Researcher: The target is a bacterial DUF1819 domain-containing protein.

Target sequence: MNINSDINVLGSLSDFSLISALLVEGKNNTNYQAYSNIKTNRSYKRFASAITNTLIKFTDPNMEYLIRDVFEHEGLSAHCLLLIFWNACVNNELLDYLNQKVYFPALYSGRAALKKDEVVACLQELKQSETAMQKWTDSTIETTASKYLTFLKKFNLMEGRVNKTIAPPVMSDKELILFIYWLLSVEPKTNLLESGWLPYCFLEKELFIQQIMQKRYMKFYNLQYSVNNLKIEPTFSYKELYHELG

Starting minibinder: MRLDPEKLEELEELGIFSSPPPLYFAMNADGDVIAAYRRDDGDLVVYIYVDGVLFIIRITAEELRQ

Here is the predicted structure of the unmutated complex.
């Protein structure tokens, strides 16, 4: 597993204005003084590197176009942040690991709260098998666990200050269609029911299957479902999708 | 696109889009739908909507065992 400290850096951001700036201006934005929470050029480079390596690292030109199209029209809206969150989870293996081992089990079992100690326990267990974590102190694990929960809050997956509660995004029509197109961009398997990315729809599996069969979605994709098989083919290009969502 | 709003409304009134997950379901942008459900009595009901025509096939539990 490729493991870095980008979660710690991203969880320390005070707001998302630097994300917007990097999407517009790219690597040429050197005016860190416009960001009152960034006091030095070194801190700017840390935050900019974490953002560009995780949140806005684009390996799929289709998803890059869609994310930039949403951002151009809505800014860092809930839709844009959801897309960036999914993109970050593709780019950061530790982030996805924590979601799969901690956040999603808690969400899908119906739990209201998620405590830092659960994230710490997960990181301690992972350290036993990962050489990249050999130098991680107990303090580093504690901080990373805290910043992971803060990161989830910043991306609207948790609420509260100290006692964070699970609060997944509302998955209405637009969010579900965006999820389908994102899933198709990242999942190589033809059978989508085998995808490890399915939990990122934030719906229980049976409800998800029922919801995507709605009449109003028929223009966005062709769909075939049987008990253990789900195949979806998009009808729009990623360049067309934002306009067609209305 | 061959979507017929009146026929899609007819399928919607049958509950196809709001039912529990079927045994089989397929849809496309032309408005074609195939859906297969197992009823509580064990019967199989298949809805087939293609080219603007709706077919409903019911196969009893007795017939399925043969």
């Amino acid at each position: 597993m490729n493991i870095n400290s980008d979660i710690n850096v991203l969880g320390s951001l005070s707001d998302f204005s630097l994300i917007s700036a990097l999407l517009v201006e790219g690597k040429n934005n050197t005016n860190y003084q416009a960001y009152s929470n960034i006091k030095t050029n070194r801190s700017y480079k840390r935050f900019a590197s974490a953002i560009t390596n995780t949140l806005i690292k684009f390996t799929d030109p289709n998803m890059e176009y869609l994310i930039r199209d949403v951002f151009e029209h809505e800014g860092l809206s809930a839709h844009c942040l959801l897309l960036i969150f999914w993109n970050a989870c593709v780019n950061n293996e530790l982030l996805d690991y924590l979601n799969q081992k901690v956040y999603f089990p808690a969400l899908y079992s119906g739990r209201a709260a998620l405590k830092k100690d659960e994230v710490v326990a997960c990181l301690q267990e992972l350290k036993q098998s990962e050489t990249a974590m050999q130098k991680w102190t107990d303090s580093t694990i504690e901080t990373t666990a805290s910043k992971y929960l803060t990161f989830l809050k910043k991306f609207n997956l948790m609420e509260g200050r100290v006692n964070k509660t699970i609060a997944p995004p509302v998955m209405s029509d637009k969010e579900l269609i965006l999820f389908i197109y994102w899933l198709l961009s990242v999942e190589p398997k033809t059978n989508l029911l085998e995808s490890g990315w399915l939990p990122y729809c934030f719906l229980e599996k049976e409800l998800f299957i029922q919801q995507i069969m709605q009449k109003r979605y028929m223009k966005f994709y062709n769909l075939q479902y049987s008990v253990n098989n789900l195949k979806i083919e998009p009808t729009f290009s990623y360049k067309e999708l934002y306009h067609e969502l209305g | 696109m061959r979507l017929d709003p009146e026929k899609l409304e007819e399928l919607e009134e049958l509950g196809i889009f709001s039912s529990p997950p079927p045994l089989y379901f397929a849809m496309n942008a032309d408005g074609d739908v195939i859906a297969a459900y197992r009823r509580d009595d064990g019967d199989l009901v298949v809805y087939i909507y293609v080219d603007g025509v709706l077919f409903i096939i019911r196969i009893t539990a007795e017939e399925l065992r043969q």

Modeller: All structures and binding outcomes here are computational estimates, and none has been measured.

Researcher: What does F25Y+A29I do? Binder strand residue F25 lies against target M213, L223 and Y225, pairing backbones with Y225. Binder loop residue A29 touches target T235 and makes a backbone hydrogen bond to N222.

Modeller: This mutant scores far below the starting design, which remains the parent. No reliable bound arrangement emerges. The added hydroxyl or the bulkier loop residue may fit poorly, but their effects cannot be separated.

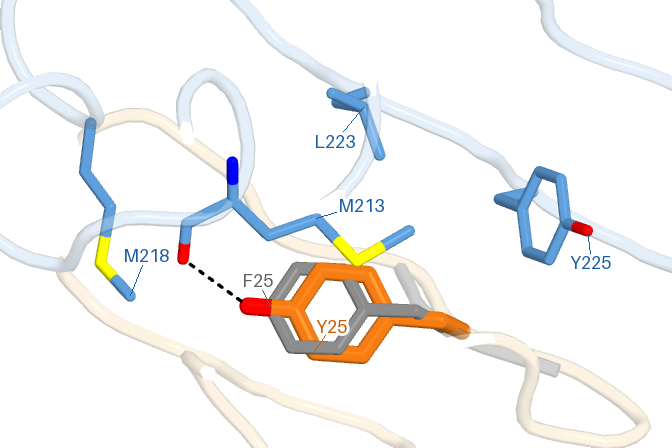
F25Y beside target M213, M218, L223 and Y225, with the old side chain gray, the new one orange and target residues blue. Only one of the repeated predictions is pictured each time, with dashes for its possible hydrogen bonds; the text follows the consensus of the predictions, so the two can differ.

Researcher: And L23I? This binder strand leucine only grazes target Y225, S226 and V227.

Modeller: It is predicted to be harmful. Isoleucine grazes the same residues, but binder P22 loses contact with target Y225. Branching closer to the backbone may shift the neighbouring loop.

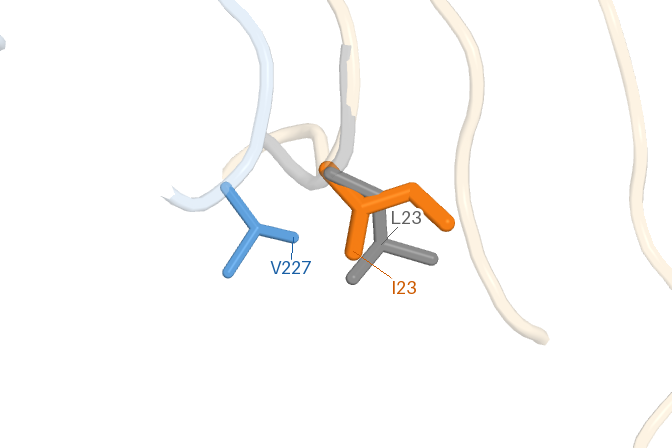
L23I with target V227.

Researcher: What about F25L alone, replacing the ring that meets target M213, L223 and Y225?

Modeller: The predicted effect is negative, and the binder's placement becomes uncertain. Leucine is still hydrophobic, so this patch may need phenylalanine's particular size and shape.

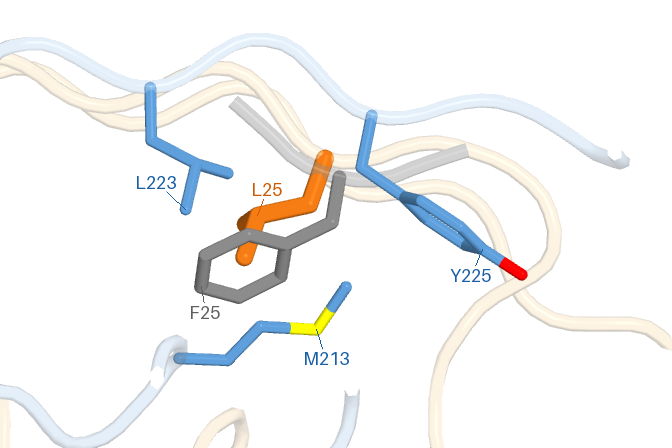
F25L with target M213, L223 and Y225.

Researcher: How does A29L+D32E fare? Binder A29 meets target N222 and T235, while D32, on the binder's second strand, brushes target M218.

Modeller: It scores far below the parent, with no dependable model of the complex. Both mutants that enlarge A29 fare badly, suggesting limited room, though each carries another mutation that could be responsible.

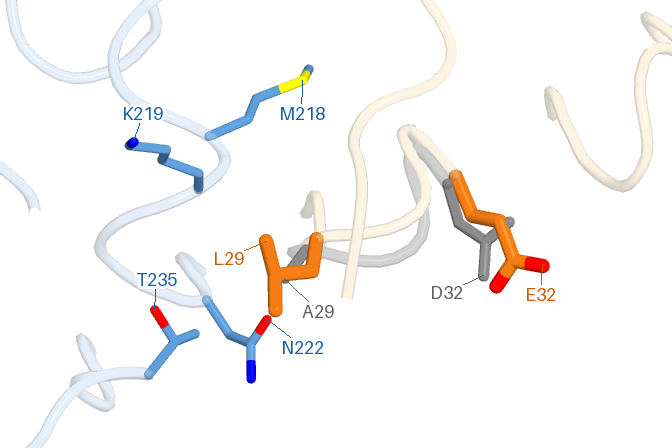
A29L+D32E with target M218, K219, N222 and T235.

Researcher: And E9D+N28R? E9, in the binder's first helix, has no lasting target contact, and binder strand residue N28 rests against target N222.

Modeller: The pair is predicted to be helpful, and this mutant becomes the parent. D9 forms a salt bridge with target K215, R28 keeps the N222 contact, and binder Y24 gains a hydrogen bond to target Q224. The shorter acid may place its charge better against the lysine, but neither mutation can be credited alone.

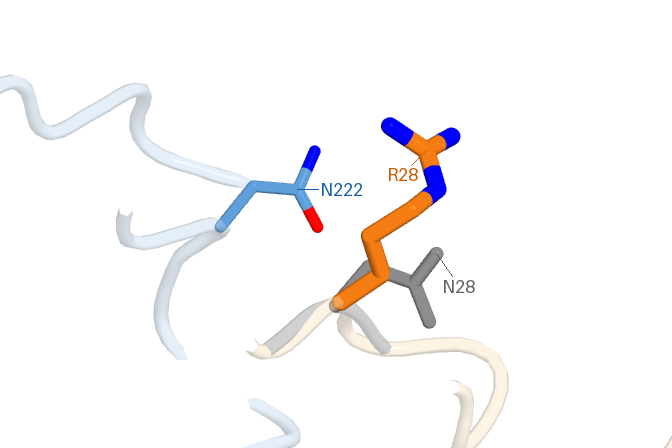
N28R with target N222.

Researcher: What happens with F17L? This binder loop residue lies against target Q214, K215 and M218, with a backbone hydrogen bond to Q214.

Modeller: It scores below the parent. Leucine holds none of those contacts steadily, and binder M27 loses touch with target Y217. The broad aromatic ring probably helps seat the loop.

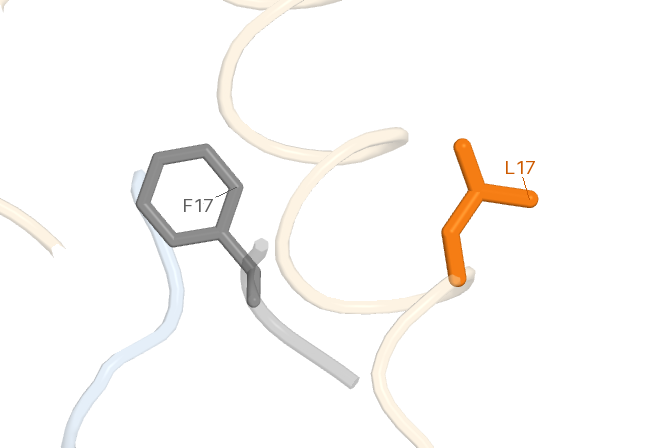
F17L, with the old binder laid onto the new pose and no target residue close enough to draw.

Researcher: And L8I, where the binder's helix touches target K215 and M218?

Modeller: It is predicted to be harmless but brings no gain, so leucine stays. Isoleucine keeps K215 and loses M218, suggesting that this particular methionine contact is dispensable.

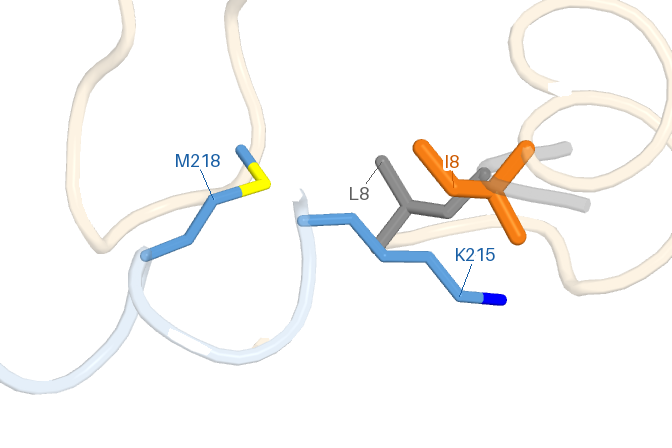
L8I with target K215 and M218.

Researcher: What about P21I? This binder loop proline sits against target Y225.

Modeller: The predicted effect is positive, and the mutation is carried forward. Isoleucine keeps Y225 and reaches E206, I209 and Q210 on a target helix, although binder P22 and F25 stop packing against Y225. The larger hydrophobic side chain apparently covers enough new surface to outweigh those losses.

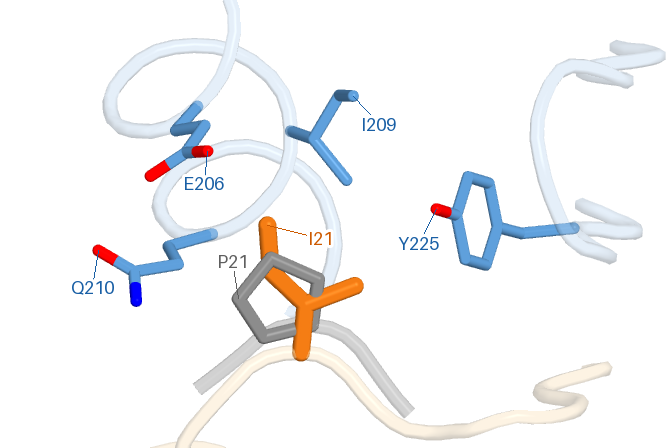
P21I with target E206, I209, Q210 and Y225.

Researcher: How about P22A+R28Q? Binder P22 contacts target M213 from the loop, and binder R28 contacts target N222 from the strand.

Modeller: Together they are predicted to be very harmful, and the binder has no convincing placement. Losing proline may loosen the loop, and losing arginine removes a charge and some reach. Either could matter.

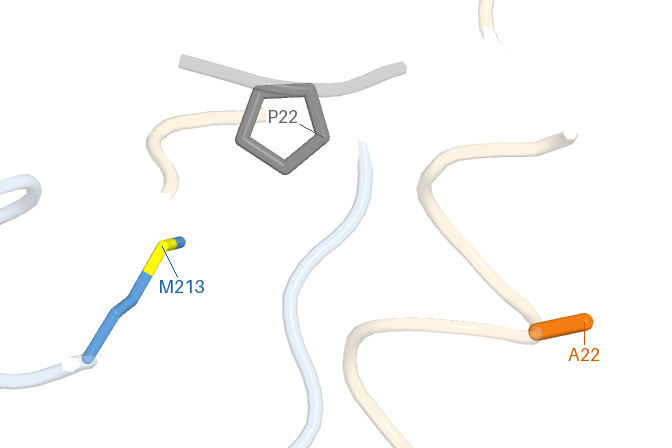
P22A with target M213, the mutant laid onto the parent's pose.

Researcher: And G31D? This glycine in the binder's second strand only skims target M218.

Modeller: It scores far below the parent and gives no trustworthy bound structure. Aspartate may push a charge against the hydrophobic methionine, or the binder's fold may need a backbone shape that glycine adopts more easily.

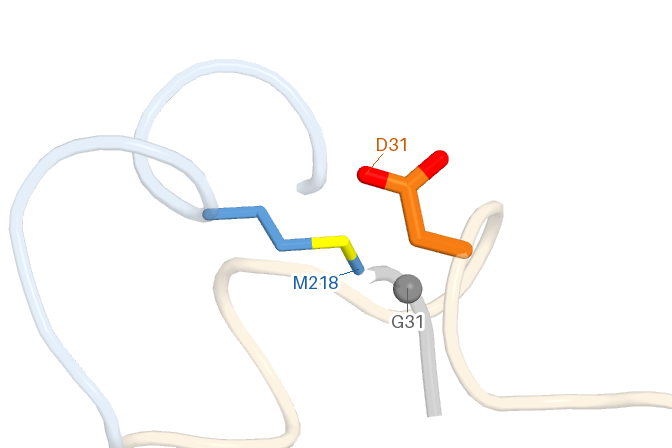
G31D with target M218, the mutant laid onto the parent's pose.

Researcher: What does L23I do in the present parent? The leucine still lightly touches target Y225, S226 and V227.

Modeller: This time the predicted effect is neutral, and the mutation is not kept. The faint contacts persist. The contact between binder P22 and target Y225, which L23I disrupts in the starting design, is already absent, perhaps explaining the difference.

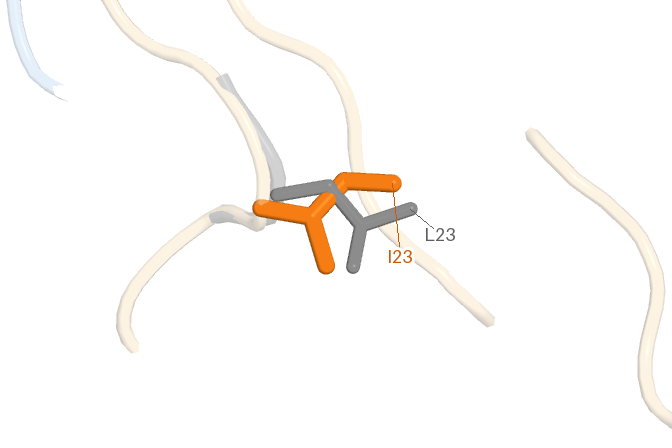
L23I, with no target residue near enough to show.

Researcher: And F25M+M27Q, both on the binder's first strand? F25 lies against target M213 and L223, while M27 nestles among target residues including M213, M218, Y221 and L223.

Modeller: This mutant scores below the parent. Backbone hydrogen bonds to target Y225 and L223 survive, but M25 packs only against M213, and Q27 only against M218 and L223. Binder A26 also loses target Q224. Strand pairing seems to need full hydrophobic packing beside it, though each mutation's share is unknown.

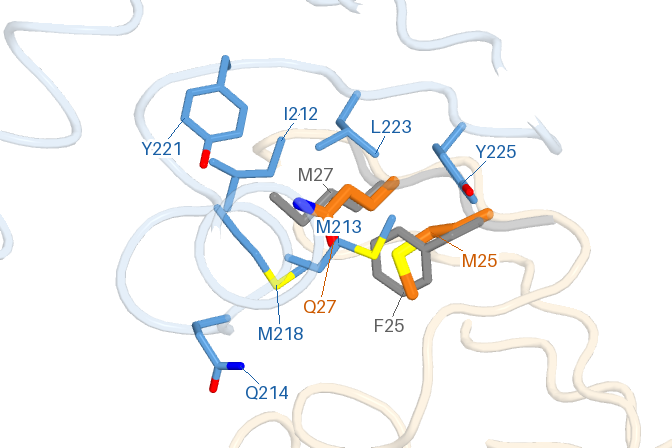
F25M+M27Q with target residues including M213, M218, Y221, L223 and Y225.

Researcher: What about S19N, at a binder loop serine that just brushes target Q210?

Modeller: It scores about level with the parent, so serine stays. Asparagine makes the same marginal contact, and apparently its amide adds nothing useful.

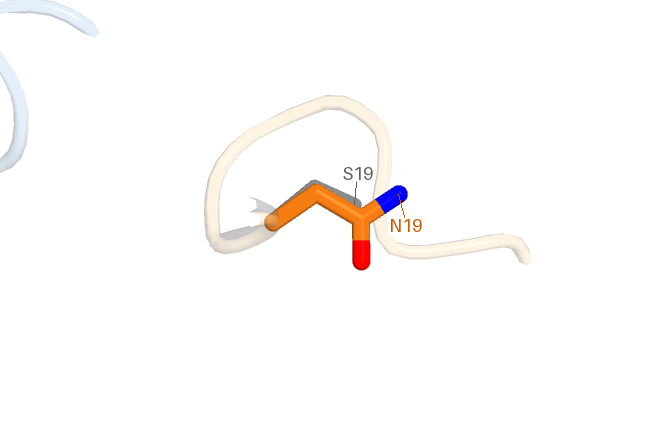
S19N, with no target residue close enough to draw.

Researcher: And S19G, removing that side chain near target Q210?

Modeller: This one scores above the parent and replaces it. Glycine also only brushes Q210, so the contacts do not explain the gain. Its backbone freedom might let the loop settle more comfortably.

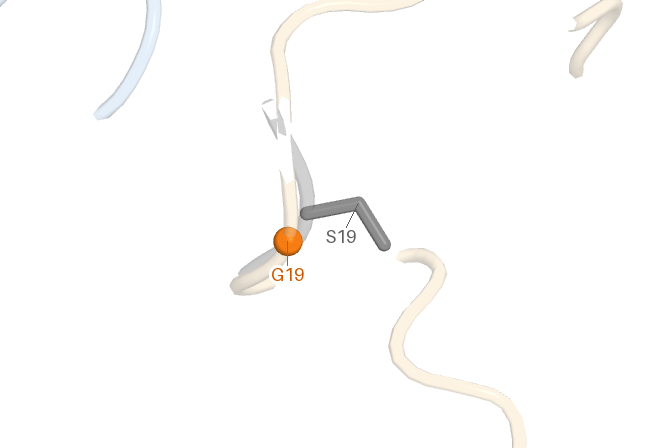
S19G, with no target residue near enough to show.

Researcher: How does G19F fare, putting a ring where glycine skims target Q210?

Modeller: It is predicted to be harmful. Phenylalanine finds no stable target contact, although binder F17 regains a backbone hydrogen bond to target Q214. Taken with serine and asparagine, this suggests that the position benefits from flexibility more than added surface.

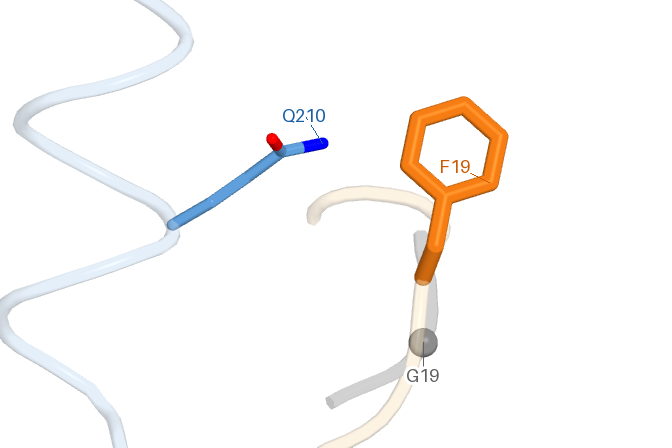
G19F with target Q210.

Researcher: And M27V alone? The binder's methionine currently touches target M213, M218, Y221 and L223.

Modeller: The predicted effect is negative. Valine keeps M218, L223 and the backbone pairing, but loses M213 and Y221. Although it suits strands, it is probably too short to fill this site. Glutamine misses the same residues in the double mutant, so both reach and hydrophobicity may count.

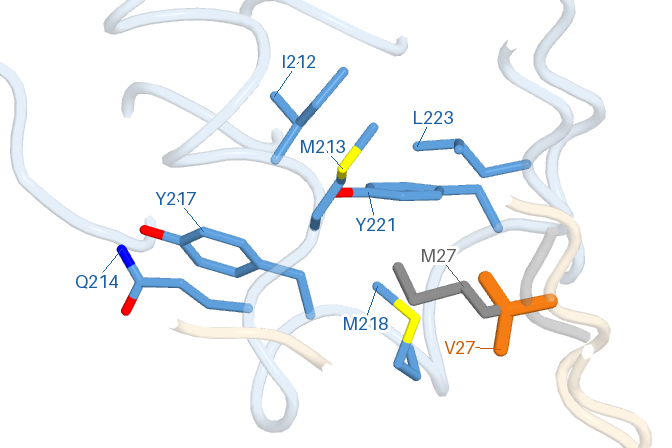
M27V with target residues including M213, M218, Y221 and L223.

Researcher: What does P5E do? This proline in the binder's first helix makes glancing contact with target K215.

Modeller: It is predicted to be helpful and is kept. Glutamate has no persistent target contact, while binder F17 gains one with target M213. A more relaxed helix or longer-range attraction to K215 could contribute, but no direct contact at position 5 explains the result.

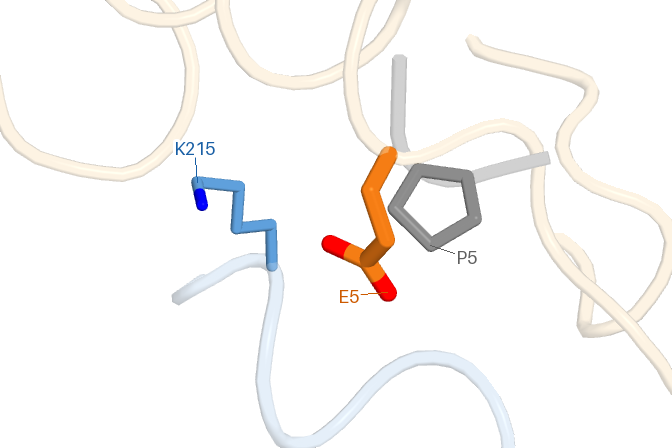
P5E with target K215.

Researcher: Which design is best overall?

Modeller: The one carrying P5E+E9D+S19G+P21I+N28R. It scores far above the starting design, and its interface is predicted with confidence.

Its sequence is: MRLDEEKLDELEELGIFSGPIPLYFAMRADGDVIAAYRRDDGDLVVYIYVDGVLFIIRITAEELRQ

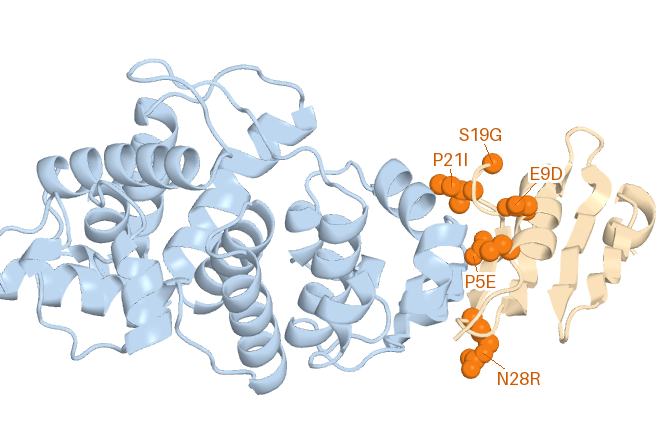
The whole final complex, with the target pale blue, the binder pale orange and side chains that differ from the start as orange spheres.

Researcher: So what does this target want from a binder?

Modeller: The predictions favor a binder strand that pairs its backbone with target L223 and Y225 and covers the adjoining hydrophobic surface. That means phenylalanine at binder position 25, against target M213 and L223, and a long nonpolar methionine at 27, which also reaches target M218 and Y221.

In the binder's preceding loop, they favor aromatic F17 against target M213, Q214, K215 and M218, hydrophobic I21 reaching the target helix around I209, and P22 beside target M213. Glycine suits binder position 19, whose backbone hydrogen-bonds to target Q210 in the final model.

Polar contacts surround this core. Binder acids D9 and E12 form salt bridges with target K215, binder Y24 hydrogen-bonds to target Q224, and binder R28 and A29 meet target N222.

The predictions argue against shrinking binder F17, F25 or M27, placing a bulky ring at 19, or putting aspartate at 31. Enlarging A29 and replacing P22 or R28 also look risky, though that evidence comes only from paired mutations.